Side-chain changes in a minibinder against a MarR family regulator

The target is a MarR family transcriptional regulator from Streptomyces, modeled with this sequence: MTTTLTSRERAAAQAYIRLMETARAVLTDPALAPMAVVHLSSPMAEADEALRRAGLSGNEARLLRLVSALRSPDGTVRP

The starting binder has 79 residues: NSPKAIRRAINRIKVKVLKRFARFFLHSAKTLAKDDGETMKLIKKLEKEVNEAEPTDKGVITLIQIIFQLISIILSFLN

Predicted structure:
Amino acid sequence: MTTTLTSRERAAAQAYIRLMETARAVLTDPALAPMAVVHLSSPMAEADEALRRAGLSGNEARLLRLVSALRSPDGTVRP
Amino acid sequence: NSPKAIRRAINRIKVKVLKRFARFFLHSAKTLAKDDGETMKLIKKLEKEVNEAEPTDKGVITLIQIIFQLISIILSFLN
Repeated sequence: MTTTLTSRERAAAQAYIRLMETARAVLTDPALAPMAVVHLSSPMAEADEALRRAGLSGNEARLLRLVSALRSPDGTVRP
Repeated sequence: NSPKAIRRAINRIKVKVLKRFARFFLHSAKTLAKDDGETMKLIKKLEKEVNEAEPTDKGVITLIQIIFQLISIILSFLN
């Protein structure tokens, strides 16, 4: 049913993850941060399109569950 | 025609794009922090700052900083 992860949904969640990681890297680098809009515009557009294609643009809860699943292989022990 | 007018027009585009980006992550952060009152208070403060950001160089920098904070919040919940 709707609990199965489609390939488009996986791609959308992965694009969201890449966007977050790229944004974090750009914003923490003093050489890149002043031009963050330039560096982030393309990844933003890619993520936005991927979300639309997967039907996730208006479903943040499902998106975040998928993102958590793809990031989380590891609920490992944390001190 | 003037360099200042060109910079202002560019900043309008940048702010428009950055606000869409910030609002995307605001929804993610609110979803994750639903039961964390302190974090939700910070998110609401950031939301107000997003809404009030002006199409200036300062507004662009402010939005970039807000987006970084939102991503940090999201990652803290996703581990």

The site is mostly helical and largely nonpolar. Binder helix 1 runs from target V37, across L40, M44, L19 and Y16, to E60 and L64, while helix 3 lies against target M20, R24 and L27. All structures here are models, and the effects on binding are estimates that no experiment has tested. Each mutant is compared with the reference, the best design so far, which is initially the starting binder.

1. K14Q, in helix 1, leaves predicted binding about the same. Glutamine rests against target V37 as lysine does, suggesting that this contact does not need a positive charge. The reference keeps K14.

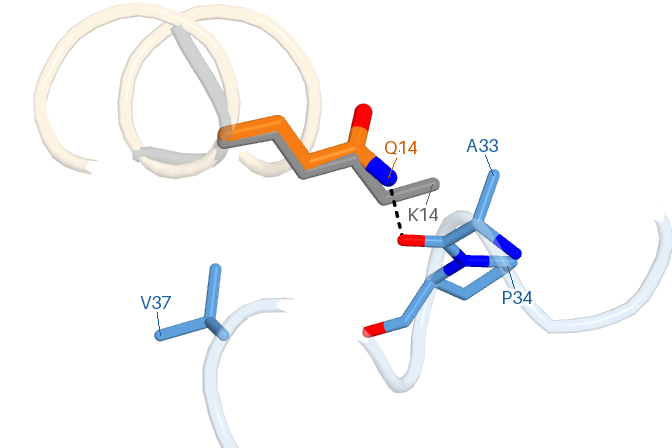
K14Q near target A33, P34 and V37, with the old binder laid onto the new pose, the old side chain gray, the new one orange and target residues blue. These views use one predicted model apiece and draw its polar contacts as dashes; the discussion ignores those that don't recur across predictions.

2. V17F, in helix 1, is predicted to improve binding. Valine has no steady contact with the target, whereas phenylalanine reaches target V37, L40 and S41. The larger side chain probably covers nonpolar surface that valine leaves exposed. This mutant becomes the reference.

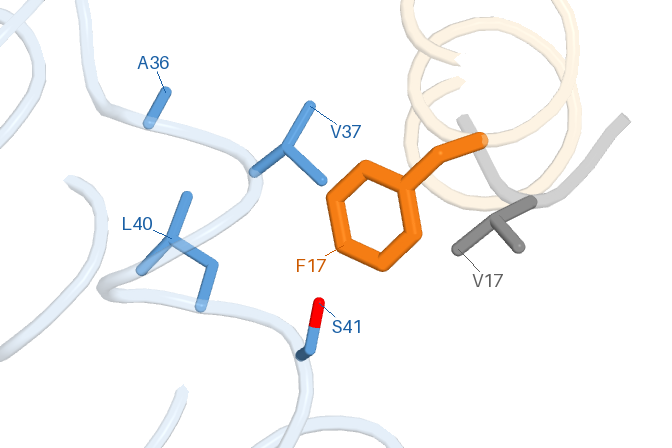
V17F beside target A36, V37, L40 and S41.

3. F24S, in helix 1, comes out far behind in the prediction. Binder F24 sits among target Y16, L19, M44 and L51, and with serine there the model cannot place the binder reliably. A small polar side chain presumably leaves this hydrophobic pocket unfilled. F24 stays.

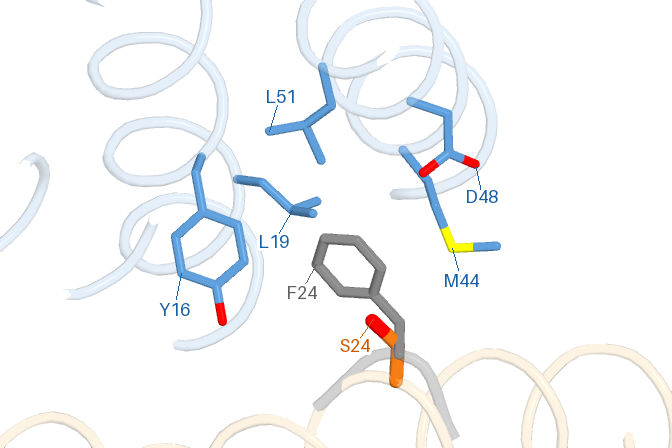
F24S with target Y16, L19, M44, D48 and L51.

4. F21G/F24D makes binding much less likely, by the model. Both helix 1 rings are removed, including that of F21, which meets target L19, A23, L40 and M44, and no dependable binding arrangement emerges. Glycine offers no side chain and aspartate is costly to bury, although their effects are not separated here. Neither is kept.

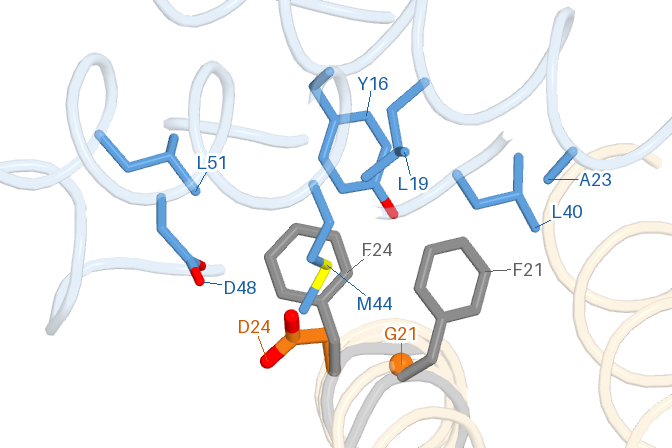
F21G/F24D laid onto the earlier design's pose, near target Y16, L19, A23, L40, M44 and L51.

5. F25Y/F68S makes little difference to predicted binding. In helix 1, tyrosine retains contact with target Y16 and M20 but loses L19. In helix 3, serine gives up target T28 and only grazes L27. A ring at binder position 68 seems dispensable, unless the changes offset each other. The reference stands.

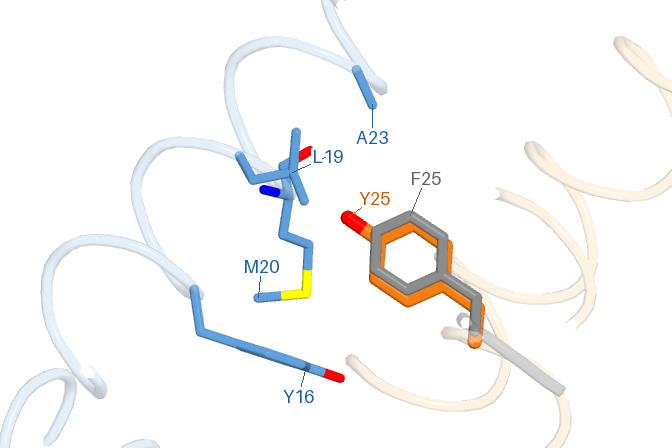
F25Y beside target Y16, L19, M20 and A23.

6. With L75T, in helix 3, predicted binding is stronger. Leucine lies against target M20 and R24, while threonine scarcely reaches M20. A smaller, more polar residue may suit the neighborhood of the charged arginine, but the contacts alone do not explain the gain. T75 is carried forward.

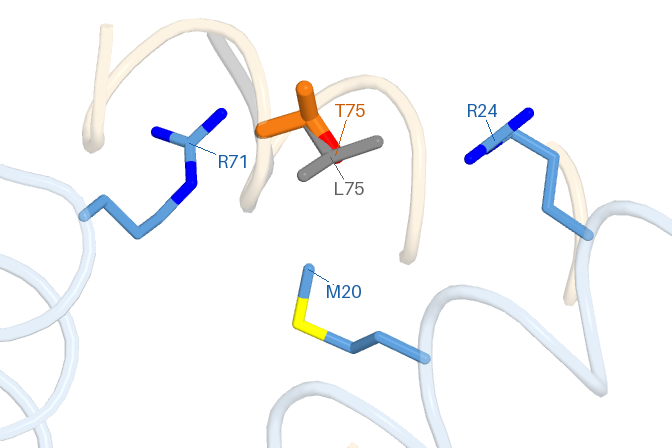
L75T with target M20, R24 and R71.

7. K14E/F21L comes out far ahead in the prediction. Where lysine touched target V37, glutamate hydrogen bonds to the backbone of M35, A36 and V37, at the start of a target helix, where amide groups can welcome a carboxylate. Leucine keeps target L19 and M44 but gives up A23 and L40. This comparison alone cannot divide the credit, and both changes enter the reference.

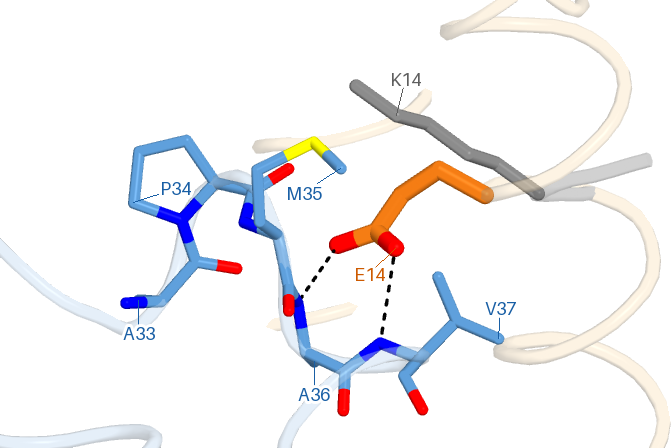
K14E beside target residues A33 through V37.

8. F17Y/N79T is predicted to impair binding severely. Tyrosine keeps most of the ring's contacts and adds hydrogen bonds to the backbone of target L40 and S41. At the binder's C terminus, threonine loses the hydrogen bond from asparagine to target R71. Either that loss or the cost of burying a hydroxyl could be responsible. Both changes are dropped.

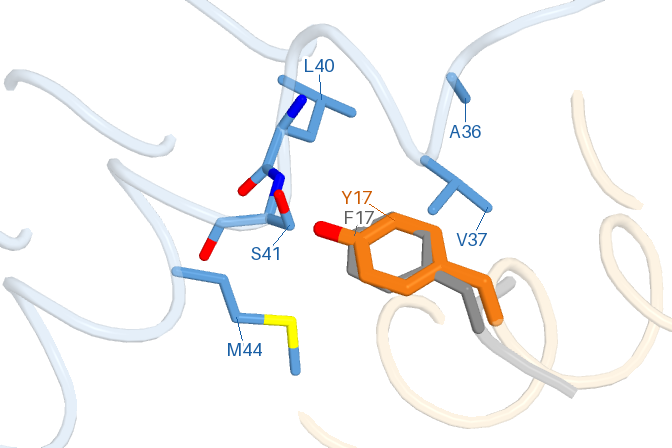
F17Y with target A36, V37, L40, S41 and M44.

9. For F17V/F24W, predicted binding is much weaker. Valine retains only target V37 from the broad patch under F17. Tryptophan reaches target A47 and D48 but loses M44. Mutant 2 suggests that removing F17 accounts for some of the decline, so the effect of tryptophan itself is uncertain. The reference is unchanged.

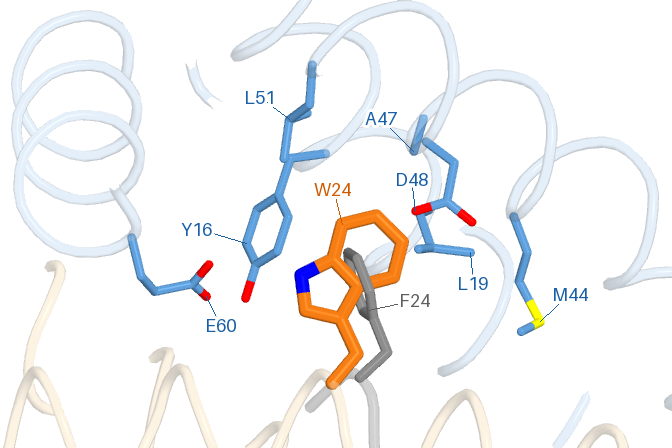
F24W among target Y16, L19, M44, A47, D48 and L51.

10. F25L/L78F falls far behind in the prediction. In helix 1, leucine loses target L19 and M20 and just brushes Y16. Near the end of helix 3, phenylalanine adds target L64 and R71, but the binder's hydrogen bonds to target S68, R24 and R71 disappear. Thinner packing, a disturbed helix end or both may be the cause. Neither change is retained.

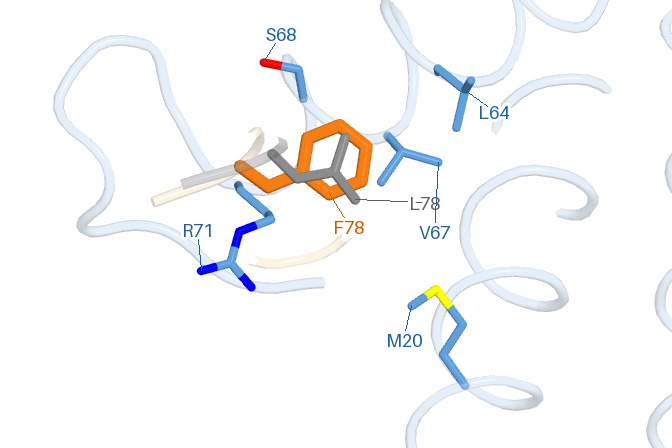
L78F near target L64, V67, S68 and R71.

11. L21Y yields a mutant far less likely to bind, by the model. Tyrosine touches target L40 as well as leucine's partners, L19 and M44, while binder E14 loses its hold on target M35 and A36. The bulky ring and its hydroxyl may fit this nonpolar spot poorly and shift helix 1. L21 stays.

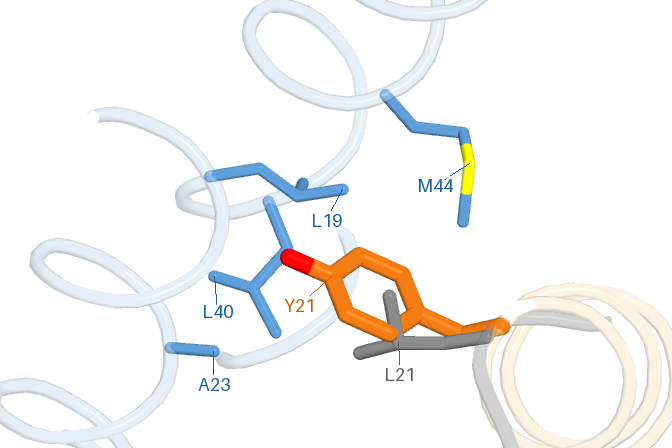
L21Y with target L19, A23, L40 and M44.

12. E14K comes out about level with the reference in the prediction. Lysine hydrogen bonds to the backbone of target P34, replacing glutamate's bonds to M35, A36 and V37. Because this reverses one change of mutant 7 at little cost, F21L appears to supply most of that gain. The reference keeps E14.

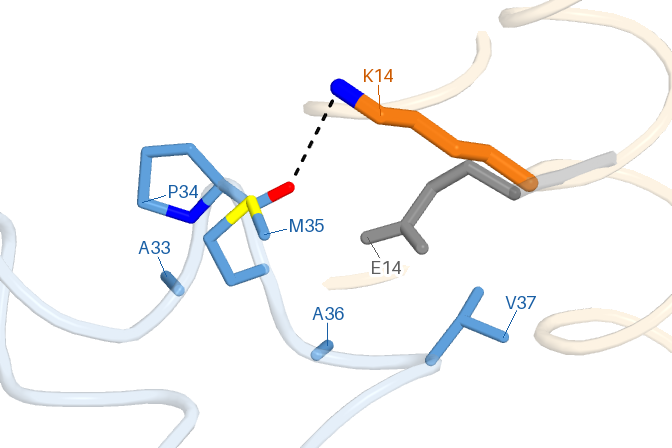
E14K beside target residues A33 through V37.

13. S28K, in helix 1, is predicted to impair binding greatly. Serine hydrogen bonds to target Y16 and E60 and sits against L64. Lysine forms a salt bridge with E60, but loses the Y16 hydrogen bond and the L64 contact. The charge pair apparently cannot compensate for putting a long side chain where a short one fits. S28 is retained.

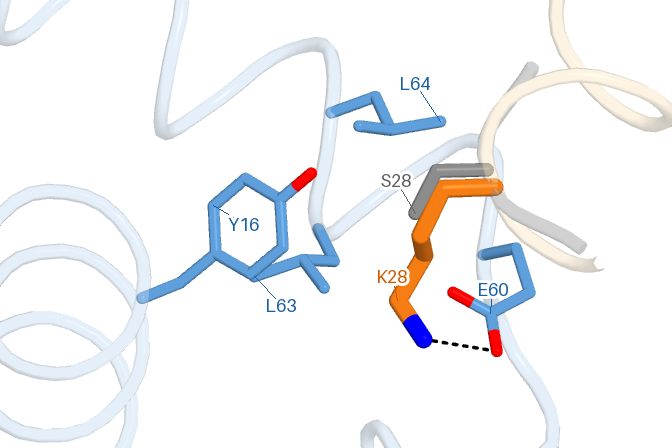
S28K with target Y16, E60, L63 and L64.

14. With F17N/T31S, predicted binding is far weaker. Asparagine meets only target V37, and serine is left with faint contacts to target E60, A61 and L64, against which threonine was seated. Both changes remove nonpolar surface from helix 1, so either could contribute. Neither is carried forward.

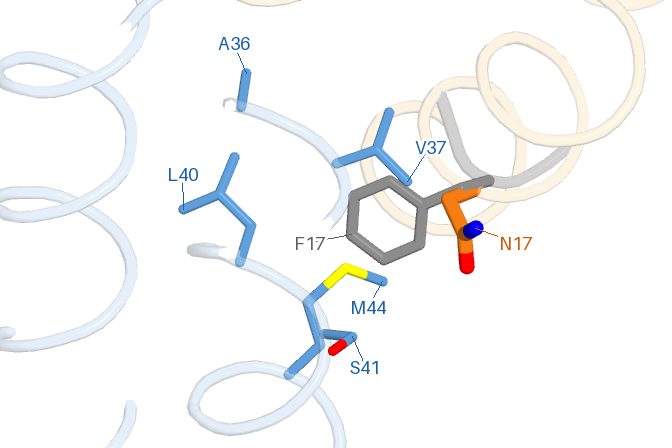
F17N near target A36, V37, L40, S41 and M44.

15. H27R/F68L comes out ahead in the prediction. In helix 1, arginine makes less contact with target E60 than histidine does. In helix 3, leucine meets target R24, L27 and T28, where phenylalanine in the reference meets only R24. A closer fit of helix 3 is a plausible explanation, though neither change is tested alone. Both join the reference.

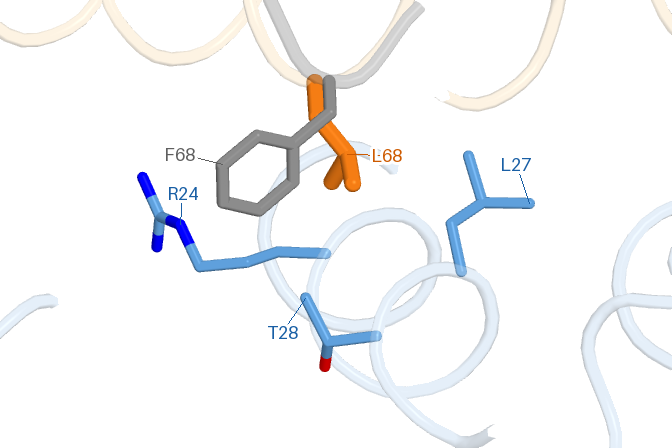
F68L beside target R24, L27 and T28.

16. L18F/F24K, both in helix 1, is predicted to impair binding sharply. Binder L18 hardly engages the target, while phenylalanine there reaches target L40 and M44. Lysine, however, leaves the pocket that F24 filled and lies by target S57 and E60. The vacated pocket is the likelier cause, given mutant 3. Both changes are discarded.

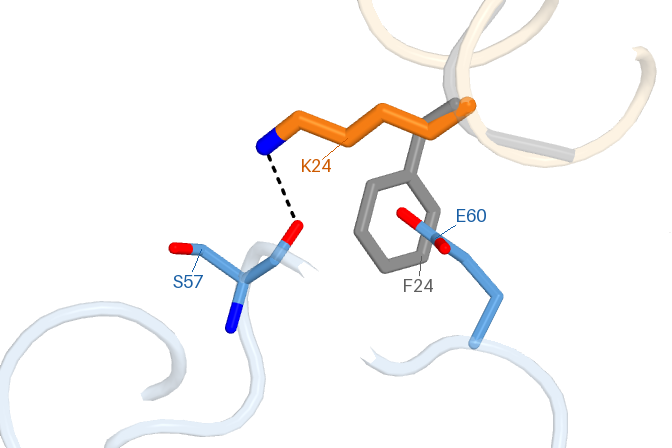
F24K near target S57 and E60, with the old binder laid onto the new pose.

The best design of the series is mutant 15, which carries K14E/V17F/F21L/H27R/F68L/L75T. Its predicted binding is far stronger than that of the starting binder, and its interface is modeled with confidence.

Its sequence is: NSPKAIRRAINRIEVKFLKRLARFFLRSAKTLAKDDGETMKLIKKLEKEVNEAEPTDKGVITLIQIILQLISIITSFLN

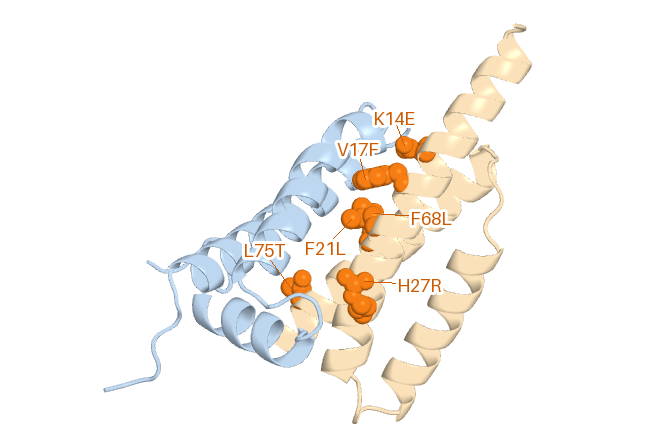
The whole final complex, with the target pale blue, the binder pale orange and side chains that differ from the start as orange spheres.

The predictions favor a binder whose first helix presents hydrophobic side chains of well-matched size. They prefer phenylalanine at position 17, over target V37, L40 and S41; leucine at 21, against target L19 and M44; and phenylalanine at 24, in the pocket lined by target Y16, L19, M44 and L51. At position 28 they favor a small hydrogen-bonding residue, serine, facing target Y16 and E60. Binder F25 and T31 extend this surface, though the evidence for them comes from paired changes. Position 14 is permissive, accepting lysine, glutamine or glutamate.

On helix 3, the predictions favor threonine at 75, which hydrogen bonds to target R24 in the final model, and leucine at 68 when paired with binder R27 in helix 1. They disfavor a small polar residue at 24, an aromatic ring at 21 and lysine at 28. Less directly, they argue against a charge at 24 and a small or polar residue at 17. An added hydrogen bond or salt bridge does not ensure better predicted binding at this site, where the fit of each side chain seems to matter more.